The target is a DUF6894 domain-containing protein from Methylobacterium, possibly just one domain of it.

Target sequence: MPQRYFFRLVHAETVIEDPTGVVADDLDQALVEALAAIAELRTEGELPGDAGDWQLEIKDEAGILLSTLHLD

Starting antibody Fv, numbered sequentially along each chain: VH: EVQLVQSGAEVKKPGESLRISCKGSGYTSDYYDITWVRQMPGKGLEWMGRIYMRNSKTNYSPSFQGHVTISADKSISTAYLQWSSLKASDTAMYYCARGDVWNPYLFEYWGQGTLVTVSS VL: DIQMTQSPSSLSASVGDRVTITCRASQSIRYYANWYQQKPGKAPKLLIYAADRLQSGVPSRFSGSGSGTDFTLTISSLQPEDFATYYCQQGSRRPPVTFGQGTKVEIK

Structure prediction before any mutation:
């Protein structure tokens, strides 16, 4: 069942939030969408070359944290 | 609340330059895109391109690449659409709209439009 | 490029009518189809996103359906304020962004 997922990408004091949310079939597809956005940010140079220690948080519409991934 | 406020209507002659603006407010982050959309009189909506506000990186529609310039001044939350030499065929309504890094092509917020009229 | 072909280009209807507008993508966009309403002299307004999800503040008489390449916007009981032009839009992460040609809904 598709639902809205909210992403939050965090490194030190930098936070990249998703105020609108992304609709995806399930959590796995939500992750695919988030990683596509992160890949674009890396290609544009928005994530520094030392992009280790970034964390991706995925929440549902109720604000419940569904997943946290550490990104290298 | 997110708002996009565009500059006022313009009446120009062919060959003149023009820059119109789209100023945003109410944002919680500077990780967002501004898209420009053209609507020729009596016609549909045409995506012109987008600019990522944080670093001013642009993506243009192939139909508009080389014909307009999209730019930004992040310090005042303002995106620009610019012509170096206007043509009568540039007569149209121009809208800005907001996407973000997570939803670049979902346009929840729109500016009010800027009418550009180019005539001899 | 993903083309969005919208049908019909215009229609005439009376208040209370059920209105159906269709949109076909030239390639699958899964469920990433959006619908906008535009009234004369006004900016477009988002109605439906992700094929069938109603935007906050949009009346429940509007609904969307479809996936893949075929999408439908339905107005269950047309109201006077619904006379406008409607656009579908491919919202997938595959630029360029494209809109359907528009469907003008006019009073009969």
């Amino acid at each position: 069942m598709p639902q809205r997922y909210f992403f939050r990408l965090v490194h030190a004091e930098t936070v990249i939030e998703d105020p609108t949310g992304v609709v995806a079939d399930d959590l796995d597809q939500a992750l695919v969408e988030a990683l596509a956005a992160i890949a674009e940010l890396r290609t544009e140079g928005e994530l520094p070359g030392d992009a280790g220690d970034w964390q991706l948080e995925i929440k549902d519409e109720a604000g419940i944290l569904l997943s946290t991934l550490h990104l290298d | 609340e997110v708002q996009l406020v565009q500059s006022g209507a313009e009446v120009k002659k062919p060959g003149e330059s023009l820059r119109i603006s789209c100023k945003g407010s109410g944002y919680t982050s500077d990780y967002y895109d501004i898209t420009w959309v053209r609507q020729m009189p009596g016609k549909g909506l045409e995506w012109m391109g987008r600019i990522y506000m944080r670093n001013s990186k642009t993506n243009y529609s192939p139909s508009f690449q080389g014909h307009v310039t999209i730019s930004a001044d992040k310090s005042i939350s303002t995106a620009y659409l610019q012509w170096s030499s206007l043509k009568a065929s540039d007569t149209a309504m121009y809208y800005c709209a907001r996407g973000d890094v997570w939803n670049p092509y979902l346009f929840e917020y729109w500016g009010q439009g800027t009418l550009v009229t180019v005539s001899s | 490029d993903i083309q969005m072909t919208q049908s019909p280009s215009s229609l005439s209807a009376s208040v209370g009518d059920r209105v159906t507008i269709t949109c076909r993508a030239s390639q699958s966009i899964r469920y990433y189809a959006n619908w906008y309403q535009q009234k004369p002299g006004k900016a477009p307004k988002l109605l439906i996103y992700a094929a069938d999800r109603l935007q906050s503040g949009v009346p429940s008489r509007f609904s969307g359906s479809g996936s893949g390449t075929d999408f439908t916007l339905t107005i269950s009981s047309l109201q006077p304020e619904d006379f406008a032009t409607y656009y579908c839009q491919q919202g997938s992460r595959r630029p360029p962004v494209t809109f359907g040609q528009g469907t003008k809904v006019e009073i009969k």

All structures and binding changes here are computational predictions, unconfirmed by measurement.

What does mutating light-chain tyrosine 31 to glutamate do to binding? Little is predicted to change, so the starting design remains the reference, the best so far and the basis for each round. In CDR-L1, tyrosine lies against the target's Val23, Ala24 and Asp25, hydrogen-bonding to the Asp25 backbone. Glutamate keeps only the Val23 packing and brings negative charge near Asp25, losses that leave the tie unexplained.

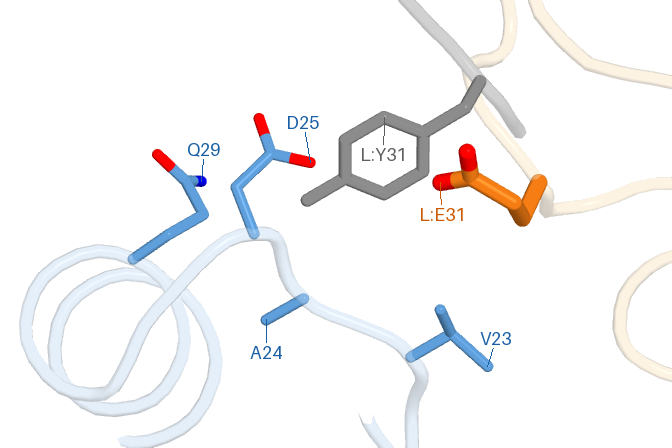
Light-chain tyrosine 31 (old, gray) to glutamate (new, orange), with target Val23, Ala24, Asp25 and Gln29 (blue). In every panel, a dashed line is a polar contact in that particular model; the text follows the consensus of the predictions, so the two can differ.

How does binding shift, if at all, with heavy-chain asparagine 103 to glutamine plus light-chain arginine 30 to glycine? Predicted binding holds level, and the reference stays. In CDR-H3, glutamine keeps the hydrogen bond to the target's Gly21 backbone and adds packing on Thr20 and Val22. Glycine gives up arginine's links to target Asp25 and Gln29, so a gain may be masking a loss.

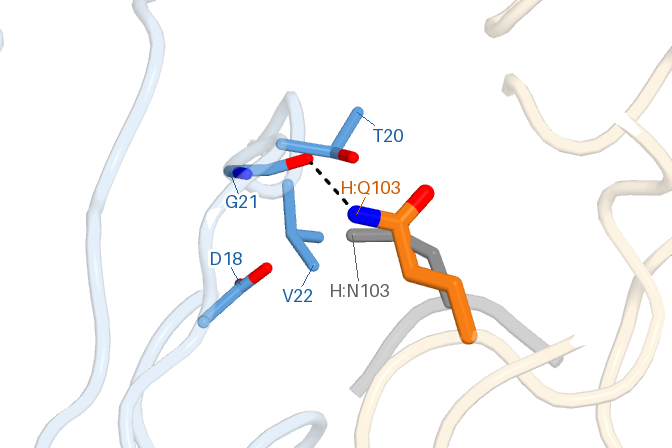
Heavy-chain asparagine 103 to glutamine, with target Asp18, Thr20, Gly21 and Val22.

With heavy-chain tyrosine 52 to serine, does the antibody become less sticky? No, it is predicted to be about equally sticky, and the mutation is dropped. This CDR-H2 position trades ring packing on the target's Glu46 for a hydrogen bond to it, apparently an even exchange.

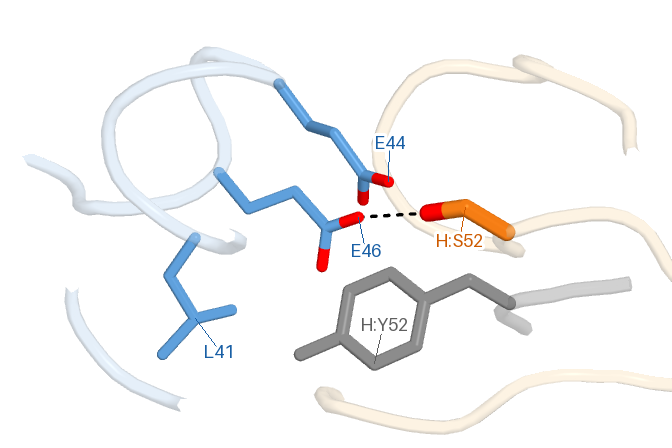
Heavy-chain tyrosine 52 to serine, with target Leu41, Glu44 and Glu46.

Light-chain tyrosine 32 to histidine: any effect on binding? Essentially none is predicted, and tyrosine stays. Histidine preserves the hydrogen bond to the target's Glu33, but loses the packing there and a bond to the Val23 backbone. The shared bond may be what matters most.

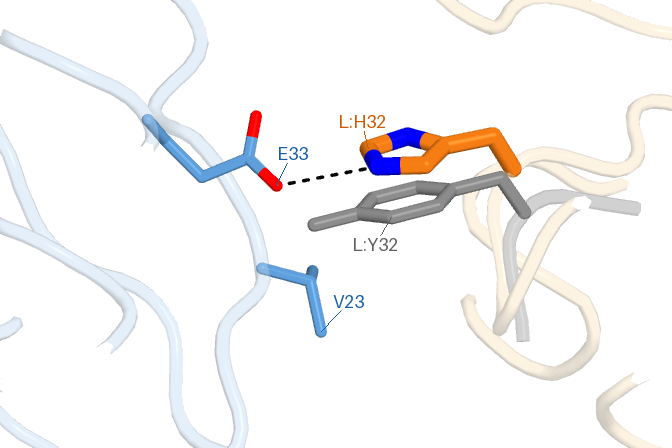
Light-chain tyrosine 32 to histidine, with target Val23 and Glu33.

Which way, if any, does heavy-chain arginine 50 to serine move binding? Downward, by prediction, so arginine stays. This CDR-H2 residue forms a salt bridge with the target's Glu40, and with short, neutral serine no reliable binding arrangement emerges. Positive charge probably matters against this acidic helix.

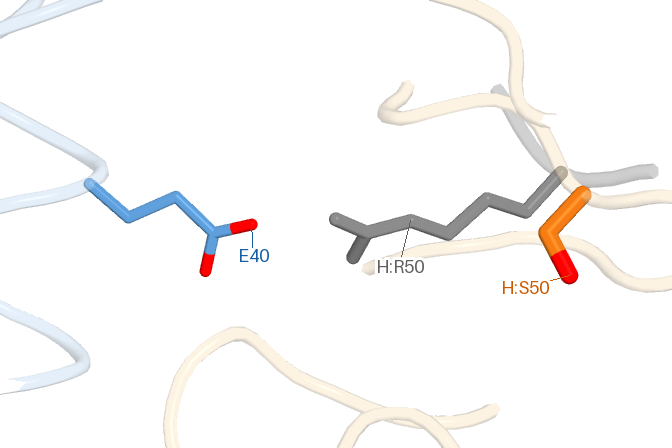
Heavy-chain arginine 50 to serine, with target Glu40.

Does heavy-chain tryptophan 102 to histidine loosen the antibody's hold? Yes, the predicted loss is large, and the mutation is rejected. From CDR-H3, tryptophan nestles between the target's strands (Phe7, Leu9, Ile16, Asp18) and helix (Ala34, Ala37, Ile38), bonding to the Glu17 backbone. The histidine complex cannot be modelled with confidence; the smaller, more polar ring probably fails to fill this mostly hydrophobic pocket.

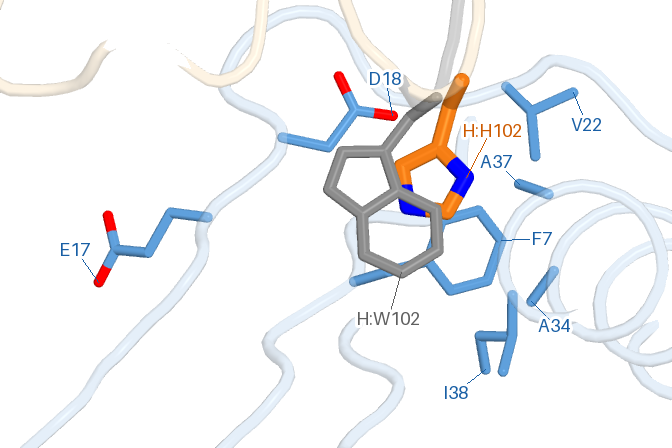
Heavy-chain tryptophan 102 to histidine, with target Phe7, Glu17, Asp18, Val22, Ala34, Ala37 and Ile38.

What do heavy-chain tyrosine 52 to histidine and light-chain tyrosine 49 to histidine do together? They leave computed binding about the same, and neither is kept. Heavy-chain His52 packs and hydrogen-bonds with the target's Glu44 and Glu46, where tyrosine only rests on Glu46. In the light-chain framework, His49 preserves the bond to target Arg4. Lost contacts with target Ile38 and Glu61 may offset any gain.

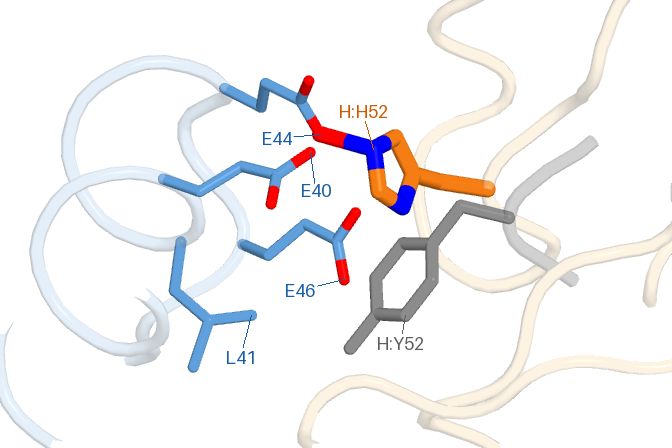
Heavy-chain tyrosine 52 to histidine, with target Glu40, Leu41, Glu44 and Glu46.

Does binding shift with heavy-chain asparagine 103 to tyrosine? Not appreciably in the prediction, so the reference stands. Tyrosine keeps the bond to the target's Gly21 backbone, adds bonds to Asp18 and the Val22 backbone, and spreads over that loop. Light-chain Tyr31 and Tyr32 meanwhile lose backbone bonds, so more local contact need not mean a better design.

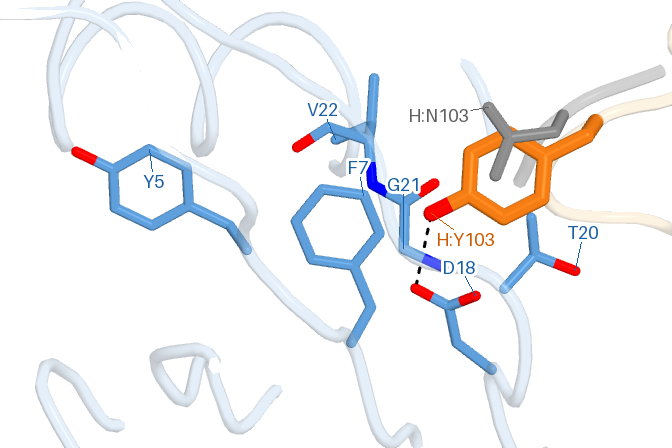
Heavy-chain asparagine 103 to tyrosine, with target Tyr5, Phe7, Asp18, Thr20, Gly21 and Val22.

Is the antibody less sticky with heavy-chain asparagine 55 to serine and aspartate 100 to asparagine? No, it is predicted to be stickier, and this becomes the reference. In CDR-H2, Ser55 keeps the bond to the target's Glu44 backbone and replaces packing on Glu46 with hydrogen bonds. In CDR-H3, Asn100 removes a negative charge beside target Asp18. This round cannot separate their contributions.

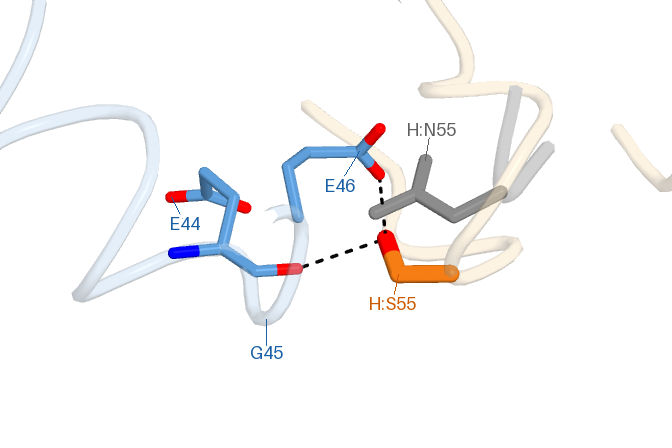
Heavy-chain asparagine 55 to serine, with target Glu44, Gly45 and Glu46.

Heavy-chain lysine 57 to arginine: what happens to binding? Next to nothing is predicted, and lysine stays. Both pack on the target's Glu44. Arginine gains a salt bridge there but gives up lysine's bond to the Thr43 backbone, while heavy-chain Ser55 loses its bond to the Glu44 backbone. These changes may cancel.

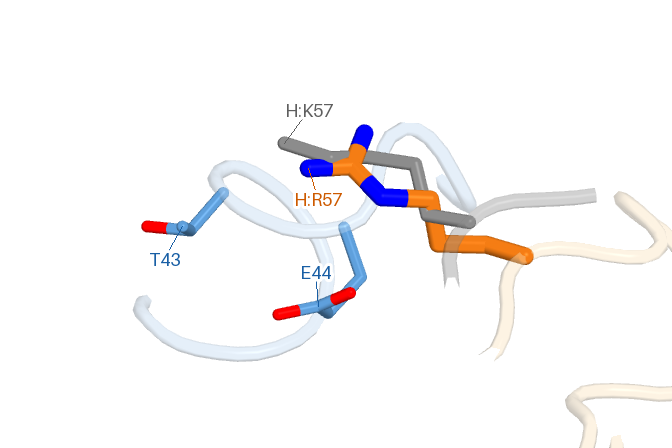
Heavy-chain lysine 57 to arginine, with target Thr43 and Glu44.

How does binding respond to light-chain arginine 93 to proline? It falls in the prediction, so the reference is unchanged. From CDR-L3, arginine lies across the target's Ala37 and pairs with Glu40. Proline only grazes Glu33, probably lacking the reach and charge this helix calls for.

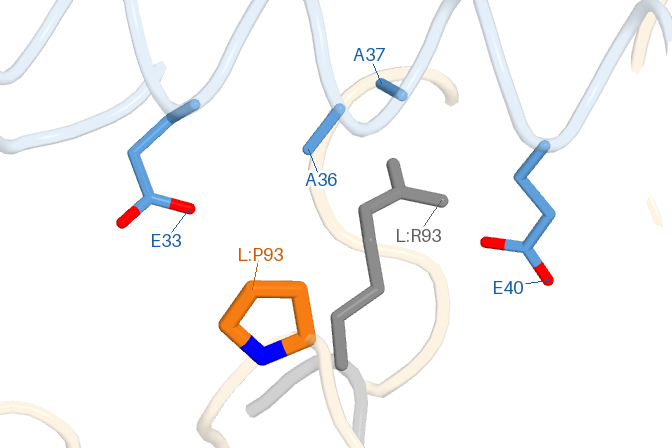
Light-chain arginine 93 to proline, with target Glu33, Ala36, Ala37 and Glu40.

Do heavy-chain asparagine 103 to phenylalanine and light-chain arginine 53 to glutamate weaken the grip? Yes, predicted binding weakens, and both are discarded. Phenylalanine packs on the target's Gly21 and Val22 but loses the backbone hydrogen bond. In CDR-L2, glutamate turns glancing contacts into a salt bridge with target Arg4, yet adds negative charge against an acidic protein. Either could be responsible.

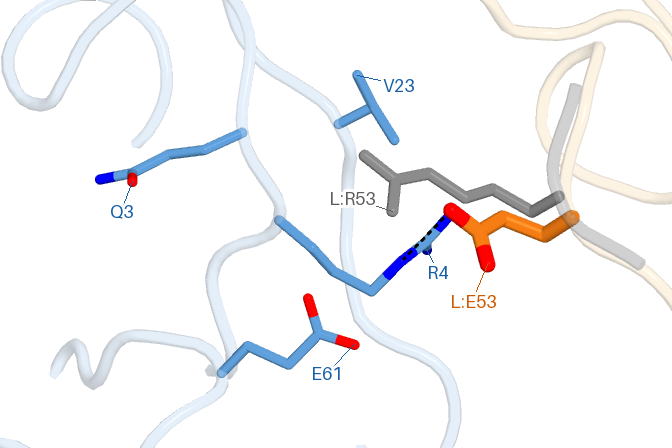
Light-chain arginine 53 to glutamate, with target Gln3, Arg4, Val23 and Glu61.

What does light-chain arginine 93 to leucine do to binding? It impairs predicted binding, so arginine remains. Leucine makes no lasting contact, forfeiting both the packing on the target's Ala37 and the Glu40 salt bridge. Together with proline, this suggests that the position needs a long, positive side chain.

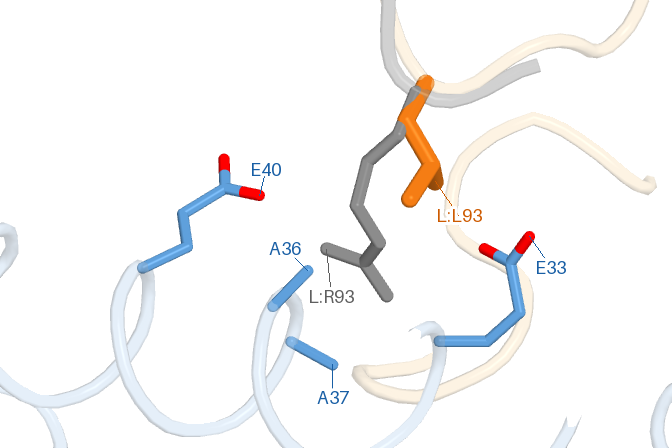
Light-chain arginine 93 to leucine, with target Glu33, Ala36, Ala37 and Glu40.

How does binding shift, if at all, with heavy-chain asparagine 103 to glutamine alone? It shifts upward in the prediction, giving a new reference. The longer amide keeps the bond to the target's Gly21 backbone, adds one to Asp18, and packs on Asp18 and Val22. Tyrosine makes similar contacts without a gain, so glutamine's slimmer shape may matter, though the reference has since changed. Its earlier tie could reflect that background or the accompanying loss of light-chain Arg30.

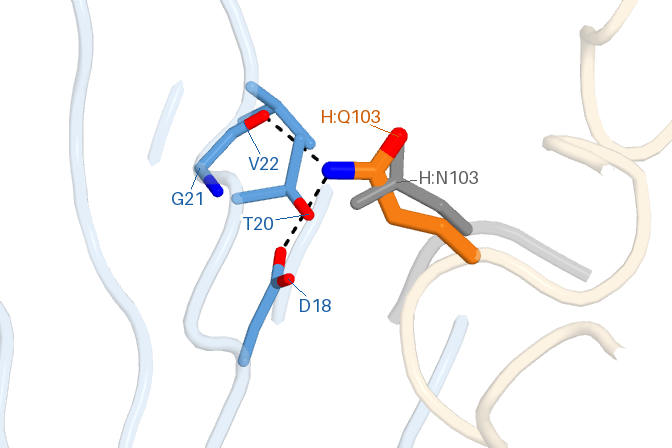
Heavy-chain asparagine 103 to glutamine, with target Asp18, Thr20, Gly21 and Val22.

With heavy-chain valine 101 to isoleucine, is the antibody less sticky? No, it is modelled as about equally sticky, and valine stays. Both pack on the target's Leu41, and isoleucine also reaches Ile16. This hydrophobic spot seems to accept the extra carbon without rewarding it.

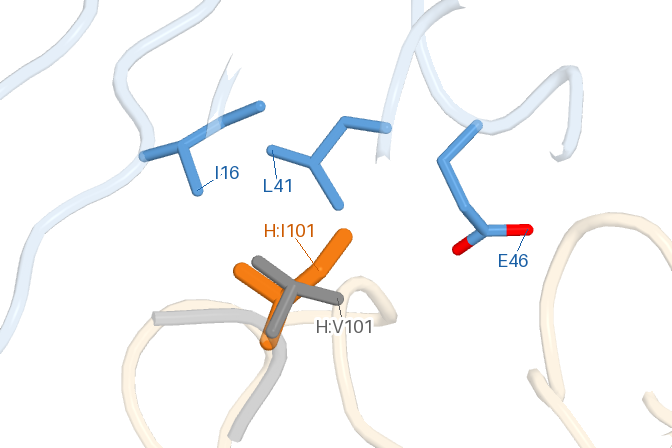
Heavy-chain valine 101 to isoleucine, with target Ile16, Leu41 and Glu46.

Heavy-chain aspartate 33 to threonine: any effect on binding? A large improvement is predicted, making this the reference. Neither residue at this CDR-H1 position steadily touches the target, so the effect appears indirect. Heavy-chain Arg50 gains a salt bridge with target Glu44, and heavy-chain Tyr52 now packs on target Leu41. Removing the negative charge may free Arg50 or ease repulsion from the acidic helix.

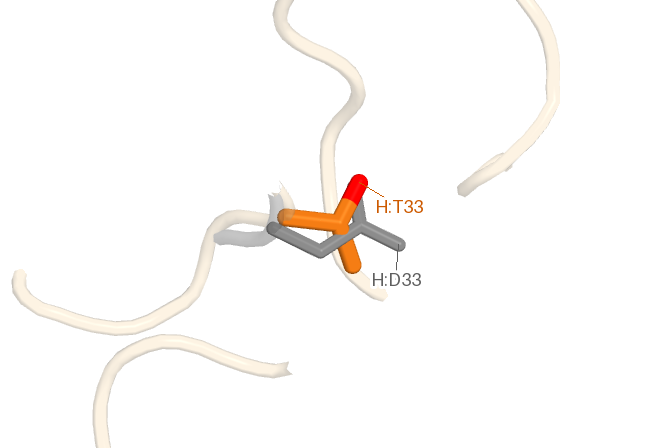
Heavy-chain aspartate 33 to threonine, with no target residue near enough to draw.

Which way, if any, does heavy-chain asparagine 100 to aspartate move binding? Downward, by prediction, so asparagine is retained. It only brushes the target's Asp18 and Pro19, whereas aspartate restores the like charge beside Asp18, and heavy-chain Gln103 loses its packing on target Val22. This suggests that neutralizing position 100 contributes to the earlier paired gain.

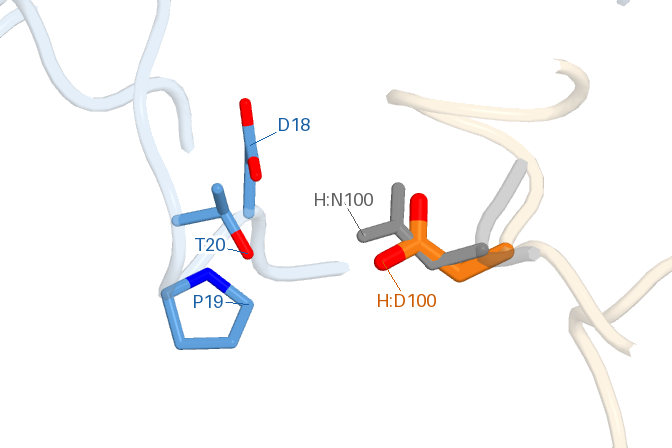
Heavy-chain asparagine 100 to aspartate, with target Asp18, Pro19 and Thr20.

Does light-chain tyrosine 31 to serine loosen the antibody's hold? Yes, predicted binding drops, and tyrosine stays. Its ring covers the target's Pro2, Val23, Ala24 and Asp25 and hydrogen-bonds to Asp25, while serine scarcely reaches Val23. Glutamate, tolerated in the starting design, still packs on Val23, so reach may matter more than aromaticity.

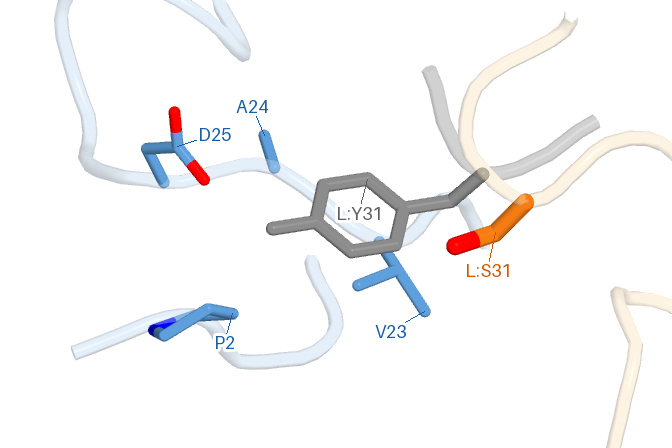
Light-chain tyrosine 31 to serine, with target Pro2, Val23, Ala24 and Asp25.

The best design overall carries four heavy-chain mutations: aspartate 33 to threonine, asparagine 55 to serine, aspartate 100 to asparagine and asparagine 103 to glutamine. It is predicted to bind far better than the start, with a confidently modelled interface.

Its sequence: VH: EVQLVQSGAEVKKPGESLRISCKGSGYTSDYYTITWVRQMPGKGLEWMGRIYMRSSKTNYSPSFQGHVTISADKSISTAYLQWSSLKASDTAMYYCARGNVWQPYLFEYWGQGTLVTVSS VL: DIQMTQSPSSLSASVGDRVTITCRASQSIRYYANWYQQKPGKAPKLLIYAADRLQSGVPSRFSGSGSGTDFTLTISSLQPEDFATYYCQQGSRRPPVTFGQGTKVEIK

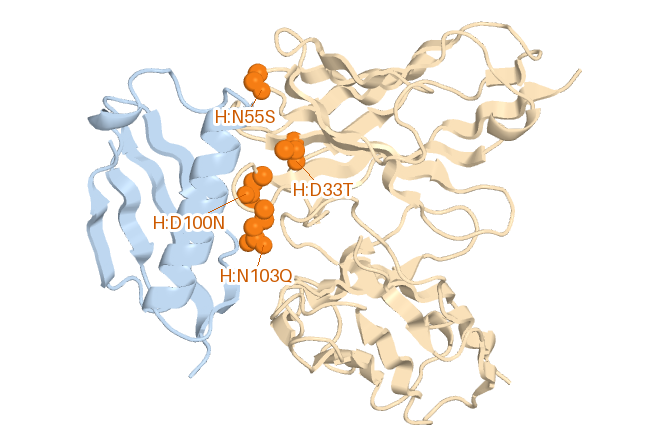
The final complex, with the target pale blue, the antibody pale orange and side chains differing from the start as orange spheres.

For this target, the predictions favor a large hydrophobic anchor, heavy-chain Trp102, between the strands and helix, and arginines at heavy-chain 50 and light-chain 93 facing the target's Glu40. They favor glutamine at heavy-chain 103 to bond with target Asp18 and Gly21, and a side chain at light-chain 31 long enough to pack on target Val23. Heavy-chain 52, 57 and 101 and light-chain 32 tolerate the substitutions tried. The predictions argue against shrinking the anchor, removing either arginine, or placing aspartate at heavy-chain 33 or 100, where neutral residues suit this acidic target better even with little or no direct contact.